Q: A leucine on one helix of the target, a Pseudomonas DUF3630 domain-containing protein, sits against a cluster of antibody side chains.

The target is: MKNKIPPSELSIEKMHSGRSCLNLTSSVDWECFPDYADFILELLGGSIISKSDGADVRIWEVLIDNEYFFLAFDDFPVMITLESKSPQGDDYLPAFKALLVEKS

The starting antibody Fv is: VH: QVQLVQSGAEVKKPGSSVKVSCKASGYTSRKLFIHWVRQAPGQGLEWMGIILLGVDYTYYNQRFKGRVTITADESTSTAYMELSSLRSEDTAVYYCARSVGLDGEFDYWGQGTLVTVSS VL: DIVMTQTPLSLSVTPGQPASISCRSSQSLVNSVGNNLLHWYLQKPGQSPQLLIYKASNRASGVPDRFSGSGSGTDFTLKISRVEAEDVGVYYCMQSFDNPRTFGQGTKLEIK

A model of the two together, with the target as the first chain:
């Protein structure tokens, strides 16, 4: 399992819903997603609230700094993202990006 | 015991810049934010911006139109606030304050730094 | 920006009597886990502000139990059950729900 996130792969973009997301990596597959999720949440000080696995996606609800996010795995193309669920979450993503750059 | 100690008072001319320091000491948190707040004579409190120590994260109140820059030196646990293009209405006491977490209250405040801008 | 409105802007209170200060926000301050991100500070004459109440109703360490906070959403109240001479100063509410952080205008409490 990959234990680092290269800084050049971290990017914040706006989703169709209007919420922001933080793209994390395309280098972690379905089997390794659980360990990668634990690694990211340890770095950000978050916890897993629930897990929802579909045919080609994994959408795990996580709590970080008292805000809920989706930590999502998509299999086509492979990408793991941290998706905001609130305006406050949108504001938190830049701080999370900075923490991952410095601590990874 | 957490303590925030700021640099001393300054007198500045209009158009110049000021840089105020805020040294944090005592037990530090995993996510330590330093906020800058100012108070003009006889006026209320105005939030200027925030920095997360140890990483490249800042957010500025747009009311200052890019005149404020907040930086930090993690090795000395010191935050800095620089305000440029000073005007007489920038005369104020400038405070630093800390919070733990992005949504946190300001649990400790510096002693304040008086900046006087006089023509 | 979230507008914070305090009332009254000034209070003159006989020692031993209660005082009550209102703070209203232009939008809800409740976060996703149910915390009200509203905090109260006291600035005594010549001093830095100090935290009194955090997250609407929690007293900061060392704050006497005559201080209490209540309210939720957009309407918040700070109460002092029996005002003492050391309570003089300016009281501010602040929201930490969104950037920029914003304060109420302040309520000056004096002893008459």
């Amino acid at each position: 399992m990959k234990n680092k996130i290269p800084p050049s792969e971290l990017s914040i973009e706006k989703m169709h819903s209007g919420r922001s997301c933080l793209n994390l990596t395309s280098s972690v597959d379905w089997e390794c997603f659980p360990d990668y999720a634990d690694f990211i949440l340890e770095l950000l000080g978050g916890s897993i609230i629930s897990k929802s696995d579909g045919a080609d996606v994994r959408i795990w609800e996580v709590l970080i700094d008292n805000e809920y996010f989706f930590l999502a795995f998509d299999d086509f193309p492979v990408m793991i993202t941290l998706e905001s669920k609130s305006p406050q979450g949108d504001d938190y993503l830049p701080a999370f990006k900075a923490l991952l750059v410095e601590k990874s | 015991q957490v303590q925030l100690v700021q640099s001393g008072a300054e007198v500045k001319k209009p158009g110049s810049s000021v840089k105020v320091s805020c040294k944090a000491s005592g037990y530090t948190s995993r996510k330590l934010f330093i906020h800058w707040v100012r108070q003009a004579p006889g006026q209320g409190l105005e939030w200027m911006g925030i920095i997360l120590l140890g990483v490249d994260y800042t957010y500025y109140n747009q009311r200052f139109k890019g005149r404020v820059t907040i930086t930090a030196d993690e090795s000395t646990s010191t935050a800095y606030m620089e305000l440029s293009s000073l005007r007489s209405e920038d005369t104020a006491v400038y405070y630093c304050a800390r919070s733990v977490g992005l949504d946190g209250e300001f649990d400790y405040w510096g002693q304040g730094t008086l900046v006087t801008v006089s023509s | 920006d979230i507008v914070m409105t305090q009332t009254p802007l000034s209070l003159s209170v006989t020692p031993g009597q209660p005082a009550s200060i209102s703070c209203r926000s232009s939008q809800s301050l409740v976060n996703s886990v149910g915390n009200n991100l509203l905090h109260w500070y006291l600035q005594k004459p010549g001093q830095s502000p100090q935290l009194l109440i955090y997250k609407a109703s929690n007293r900061a360490s060392g704050v006497p139990d005559r201080f209490s906070g209540s309210g939720s959403g957009t309407d918040f109240t700070l109460k002092i059950s029996r005002v003492e001479a050391e309570d003089v100063g300016v009281y501010y509410c602040m929201q930490s729900f969104d950037n920029p952080r914003t304060f109420g205008q302040g309520t000056k409490l004096e002893i008459k």

How do they meet?

A: That leucine is target L99, numbering each chain sequentially rather than by an antibody scheme. Heavy K31, L52 and V55 touch it, while the light chain lies near target N66 to Y68, Q88 and D91. The structures and every shift in binding come from computation, with no measurement to confirm them.

Q: What does heavy L52V, in CDR-H2, do in the first round?

A: Predicted affinity falls sharply. Heavy L52 rests against target L99, and the variant has no reliable modelled placement. Valine is shorter and may not reach that hydrophobic partner.

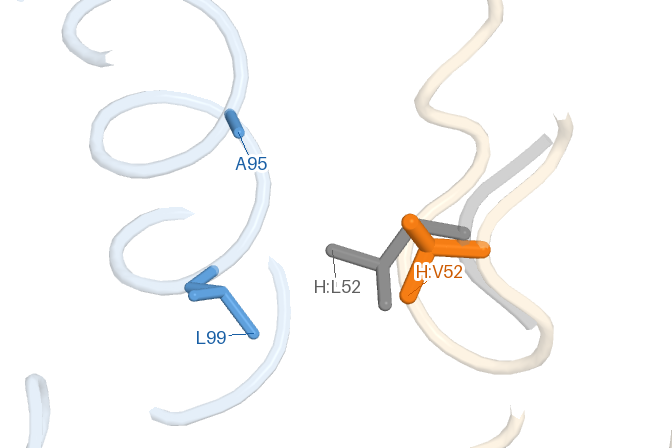
Heavy L52V is laid onto the earlier pose, with the old side chain gray, the new one orange, and target A95 and L99 blue. Dashes in these pictures mark polar contacts in a single prediction; some don't hold up in repeat predictions, and the text doesn't count them.

Q: And light S32R, in CDR-L1?

A: It is predicted to bind far worse than the start. The serine hydrogen-bonds to target E67 and touches Y68. Arginine might be too bulky here, though its complex is too uncertain to confirm that.

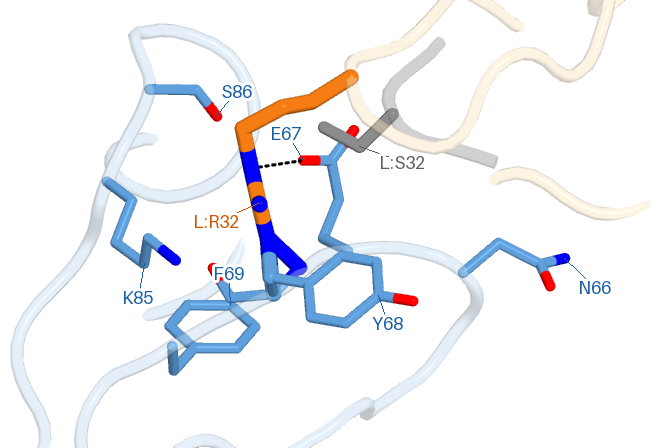
Light S32R is shown with target E67, Y68 and K85.

Q: What about heavy D56V + light V33Q?

A: Predicted affinity falls steeply. Heavy D56, in CDR-H2, only grazes target A98, whereas light V33, in CDR-L1, lies against target N66 and Y68. No dependable pose emerges, and either change could be responsible.

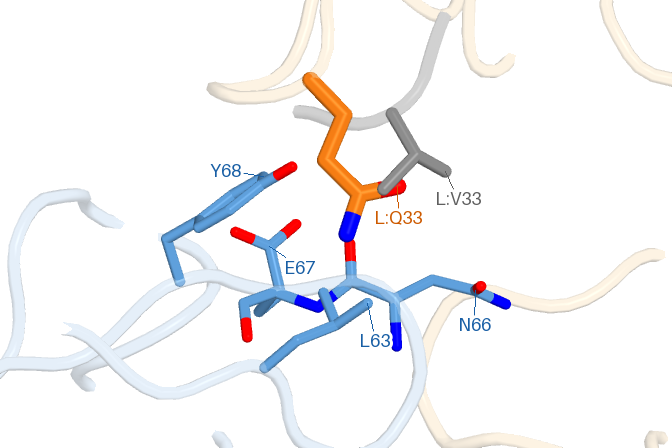
Light V33Q is shown with target N66 and Y68.

Q: How does heavy Y57W + light V33A fare?

A: This pair is predicted to bind much worse. Heavy Y57, in CDR-H2, covers target P94 and A95. Tryptophan could crowd that helix, and alanine could lose valine's contacts, but the new arrangement is unresolved.

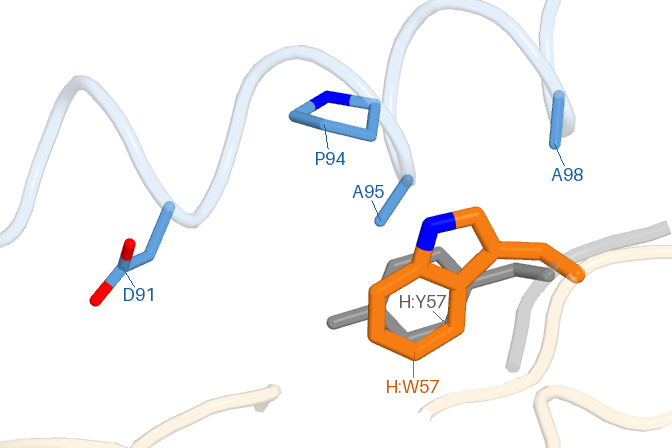
Heavy Y57W appears beside target P94 and A95.

Q: What happens with heavy L102Q + D103S, in CDR-H3?

A: There is a large fall in predicted affinity. Heavy L102 leans on target Y92, and heavy D103 hydrogen-bonds to target N66. Polar glutamine and short serine may give up both interactions, although the variant cannot be placed reliably.

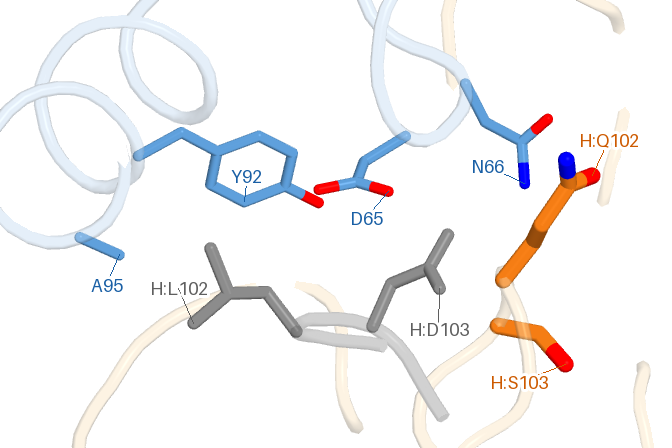
Heavy L102Q + D103S is laid onto the earlier pose near target N66 and Y92.

Q: And heavy Y57F + light S32Y?

A: Predicted affinity falls far below the start's, leaving no trustworthy pose. One change removes a hydroxyl, and the other replaces a small side chain with a ring. Crowding at light 32 would also fit S32R, but this round cannot separate the two changes.

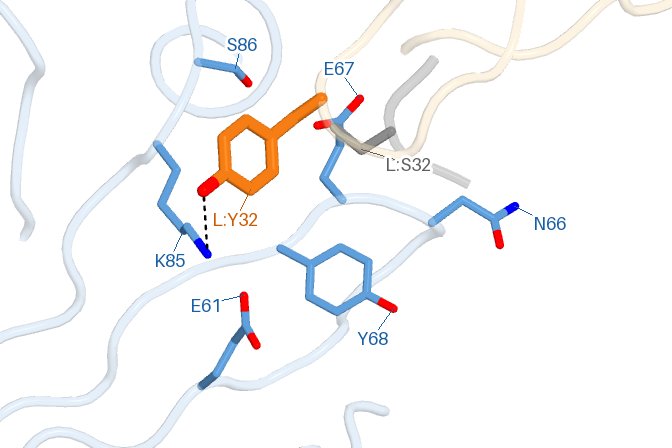
Light S32Y is shown with target E67 and Y68.

Q: What comes of heavy R30Y + G54K?

A: The design is predicted to bind far worse. Heavy R30, in CDR-H1, hydrogen-bonds to the backbone of target E42 and L43, close to positively charged K103. Heavy G54, in CDR-H2, just brushes target E102. The new contacts are uncertain, though losing a flexible glycine could strain the loop.

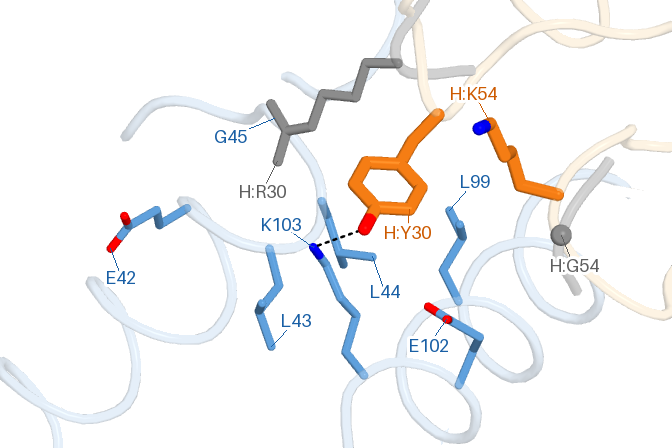
Heavy R30Y + G54K appears with target E42, L43, E102 and K103.

Q: What about light D98L, in CDR-L3?

A: Predicted affinity rises greatly, making this the running best. The aspartate sits near target D91, another negative charge, whereas leucine settles against target P87 and Q88. The light N99 backbone also gains a hydrogen bond to target D91, and heavy L102 reaches target D65 and F96. Relieving the repulsion probably lets the loop sit closer.

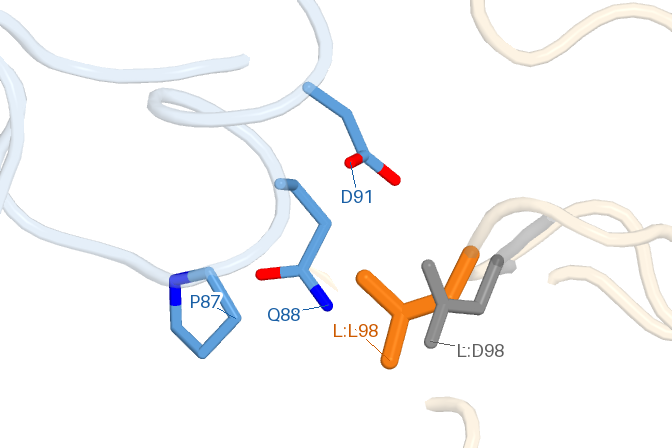
Light D98L is shown with target P87, Q88 and D91.

Q: On that design, what does heavy R30Y + light N99L do?

A: It is predicted to bind better, and both changes carry forward. Heavy R30 has no stable contact by this stage, while tyrosine hydrogen-bonds to the target L43 backbone and lies against target L99 and K103. Light L99 keeps the backbone bond to target D91 and adds packing there. Heavy D103 gains a hydrogen bond to target Y92, and heavy L102 trades target D65, A95 and F96 for D91.

This round credits neither change alone. It casts suspicion on heavy G54K in the earlier pair, though the background differs.

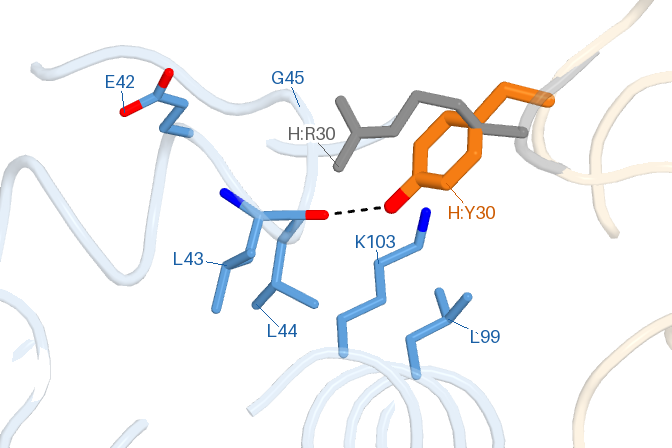
Heavy R30Y appears with target L43, L99 and K103.

Q: And heavy D56E?

A: Predicted affinity holds about level, so the change is not kept. Both acids merely skim target A98, and the extra length seems to offer nothing.

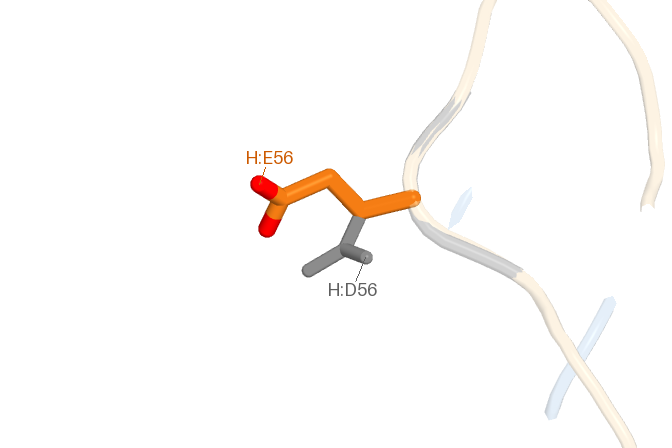
Heavy D56E is shown with no target residue near enough to draw.

Q: How about light L99V?

A: Predicted affinity falls. Valine keeps both interactions with target D91, but heavy D103 loses its bond to target Y92, and heavy L102 returns to its previous partners. The shorter, beta-branched side chain may seat CDR-H3 differently.

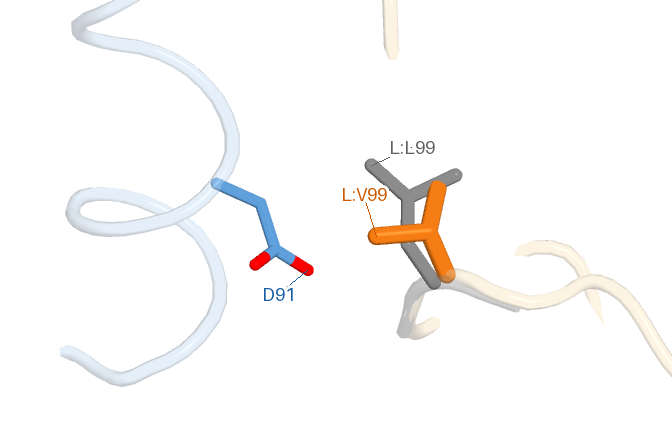
Light L99V is shown beside target D91.

Q: What does light F97L do in the same loop?

A: It is predicted to bind better and becomes the running best. Both side chains touch target Q88, and heavy framework E74 now lies near target E102, a like charge. These contacts don't explain the gain.

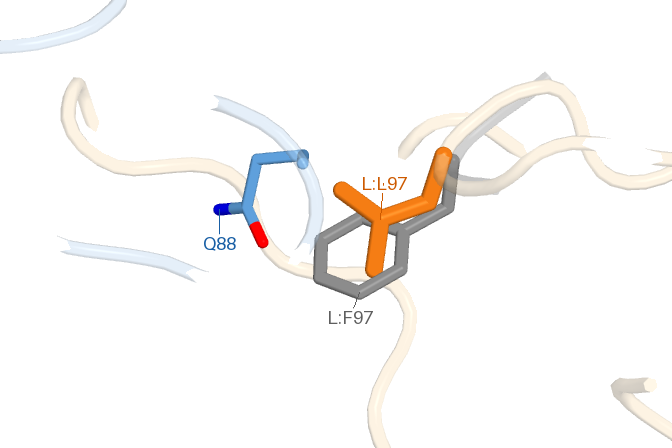
Light F97L is shown beside target Q88.

Q: What about heavy D103Y + light L98R?

A: Together they are predicted to bind worse. Tyrosine exchanges the hydrogen bond to target Y92 for one to the Q88 backbone and touches both residues. Arginine forms a salt bridge with target D91 but gives up leucine's packing on P87 and Q88. Light L99 and heavy L102 also lose hold of target D91. Those losses may outweigh the new contacts.

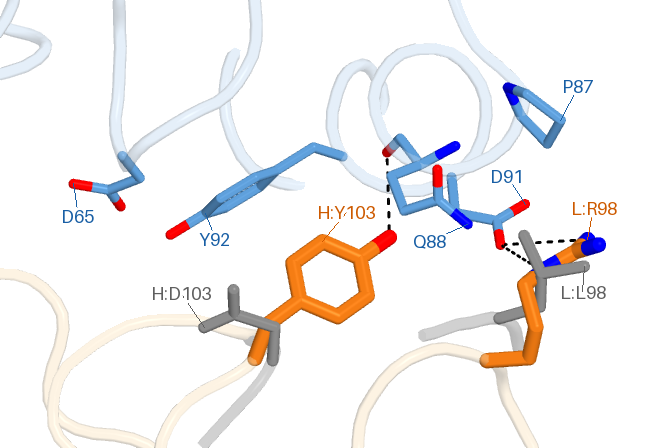
Heavy D103Y + light L98R appears with target P87, Q88, D91 and Y92.

Q: And light N35Y, in CDR-L1?

A: Predicted binding is essentially unchanged, and the running best stands. Asparagine scarcely reaches target N66, while tyrosine rests on it and light V33 regains target Y68. Added contact here apparently brings little.

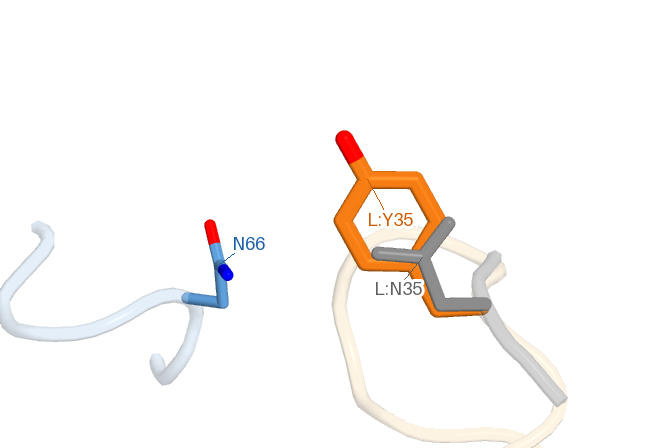
Light N35Y is shown beside target N66.

Q: What happens with light L99N?

A: Restoring asparagine makes predicted affinity fall, which supports a contribution from leucine in the earlier pair. The target D91 contacts remain, but the bond from heavy D103 to target Y92 disappears, as it does with valine. Leucine may act through its neighbours.

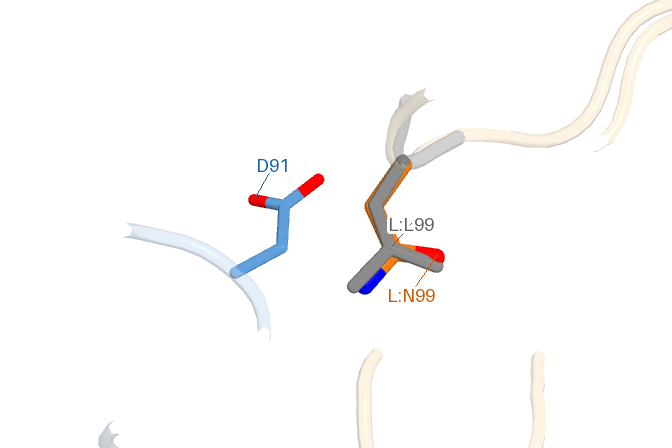
Light L99N is shown beside target D91.

Q: How does heavy D103E fare?

A: It is predicted to bind about as well, so aspartate stays. Glutamate replaces the hydrogen bond with packing against target Y92 and E67, despite the latter's like charge. That bond alone may therefore not explain the preference at light 99.

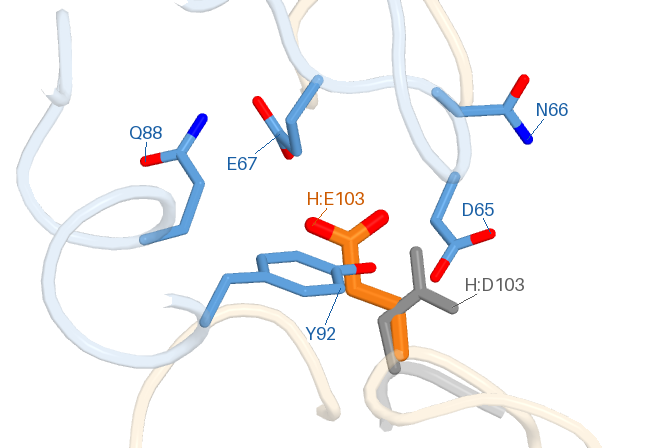
Heavy D103E appears with target E67 and Y92.

Q: And heavy V55L, in CDR-H2?

A: Predicted affinity falls a long way. Valine fits against target A98, L99 and E102, while leucine loses A98. The longer side chain probably sits poorly against this helix.

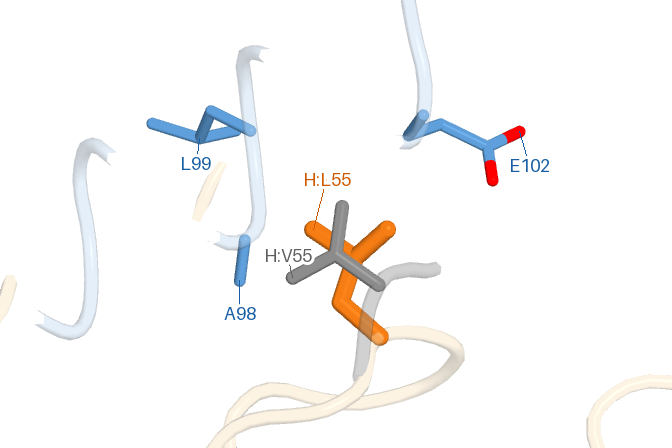
Heavy V55L is shown with target A98, L99 and E102.

Q: Which design ranks highest overall?

A: The one carrying heavy R30Y + light F97L + light D98L + light N99L, which is predicted to bind far better than the start.

Its sequence is: VH: QVQLVQSGAEVKKPGSSVKVSCKASGYTSYKLFIHWVRQAPGQGLEWMGIILLGVDYTYYNQRFKGRVTITADESTSTAYMELSSLRSEDTAVYYCARSVGLDGEFDYWGQGTLVTVSS VL: DIVMTQTPLSLSVTPGQPASISCRSSQSLVNSVGNNLLHWYLQKPGQSPQLLIYKASNRASGVPDRFSGSGSGTDFTLKISRVEAEDVGVYYCMQSLLLPRTFGQGTKLEIK

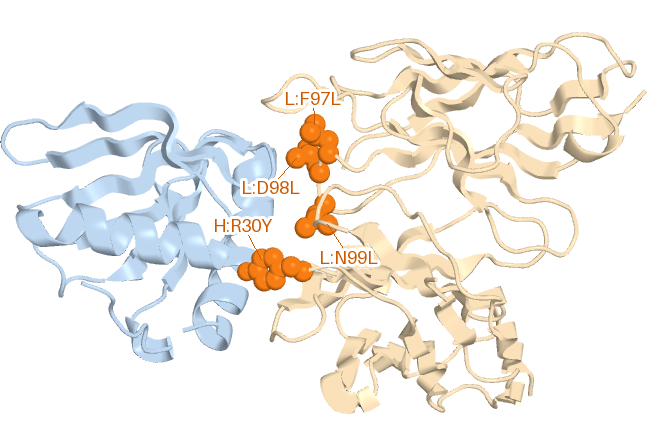
The whole final complex shows the target in pale blue and the binder in pale orange, with side chains that differ from the start as orange spheres.

Q: So what does this target want from a binder?

A: The predictions favor closely fitted hydrophobic side chains along the target helix from P94 to K103. Heavy L52 and V55 each suffer badly from a modest change in size, and tyrosines at heavy 30 and 57 flank them. Heavy K31, never varied, supplies a salt bridge to target D65 and a hydrogen bond to the L44 backbone.

Near target P87, Q88 and D91, they favor leucines at light 97, 98 and 99. Heavy L102 and either acid at heavy 103 meet target Y92, while compact light S32 and V33 cover target N66 to Y68.

They argue against a negative charge at light 98, bulk at light 32 and, less certainly, replacing heavy G54 or trading light 98's packing for a salt bridge.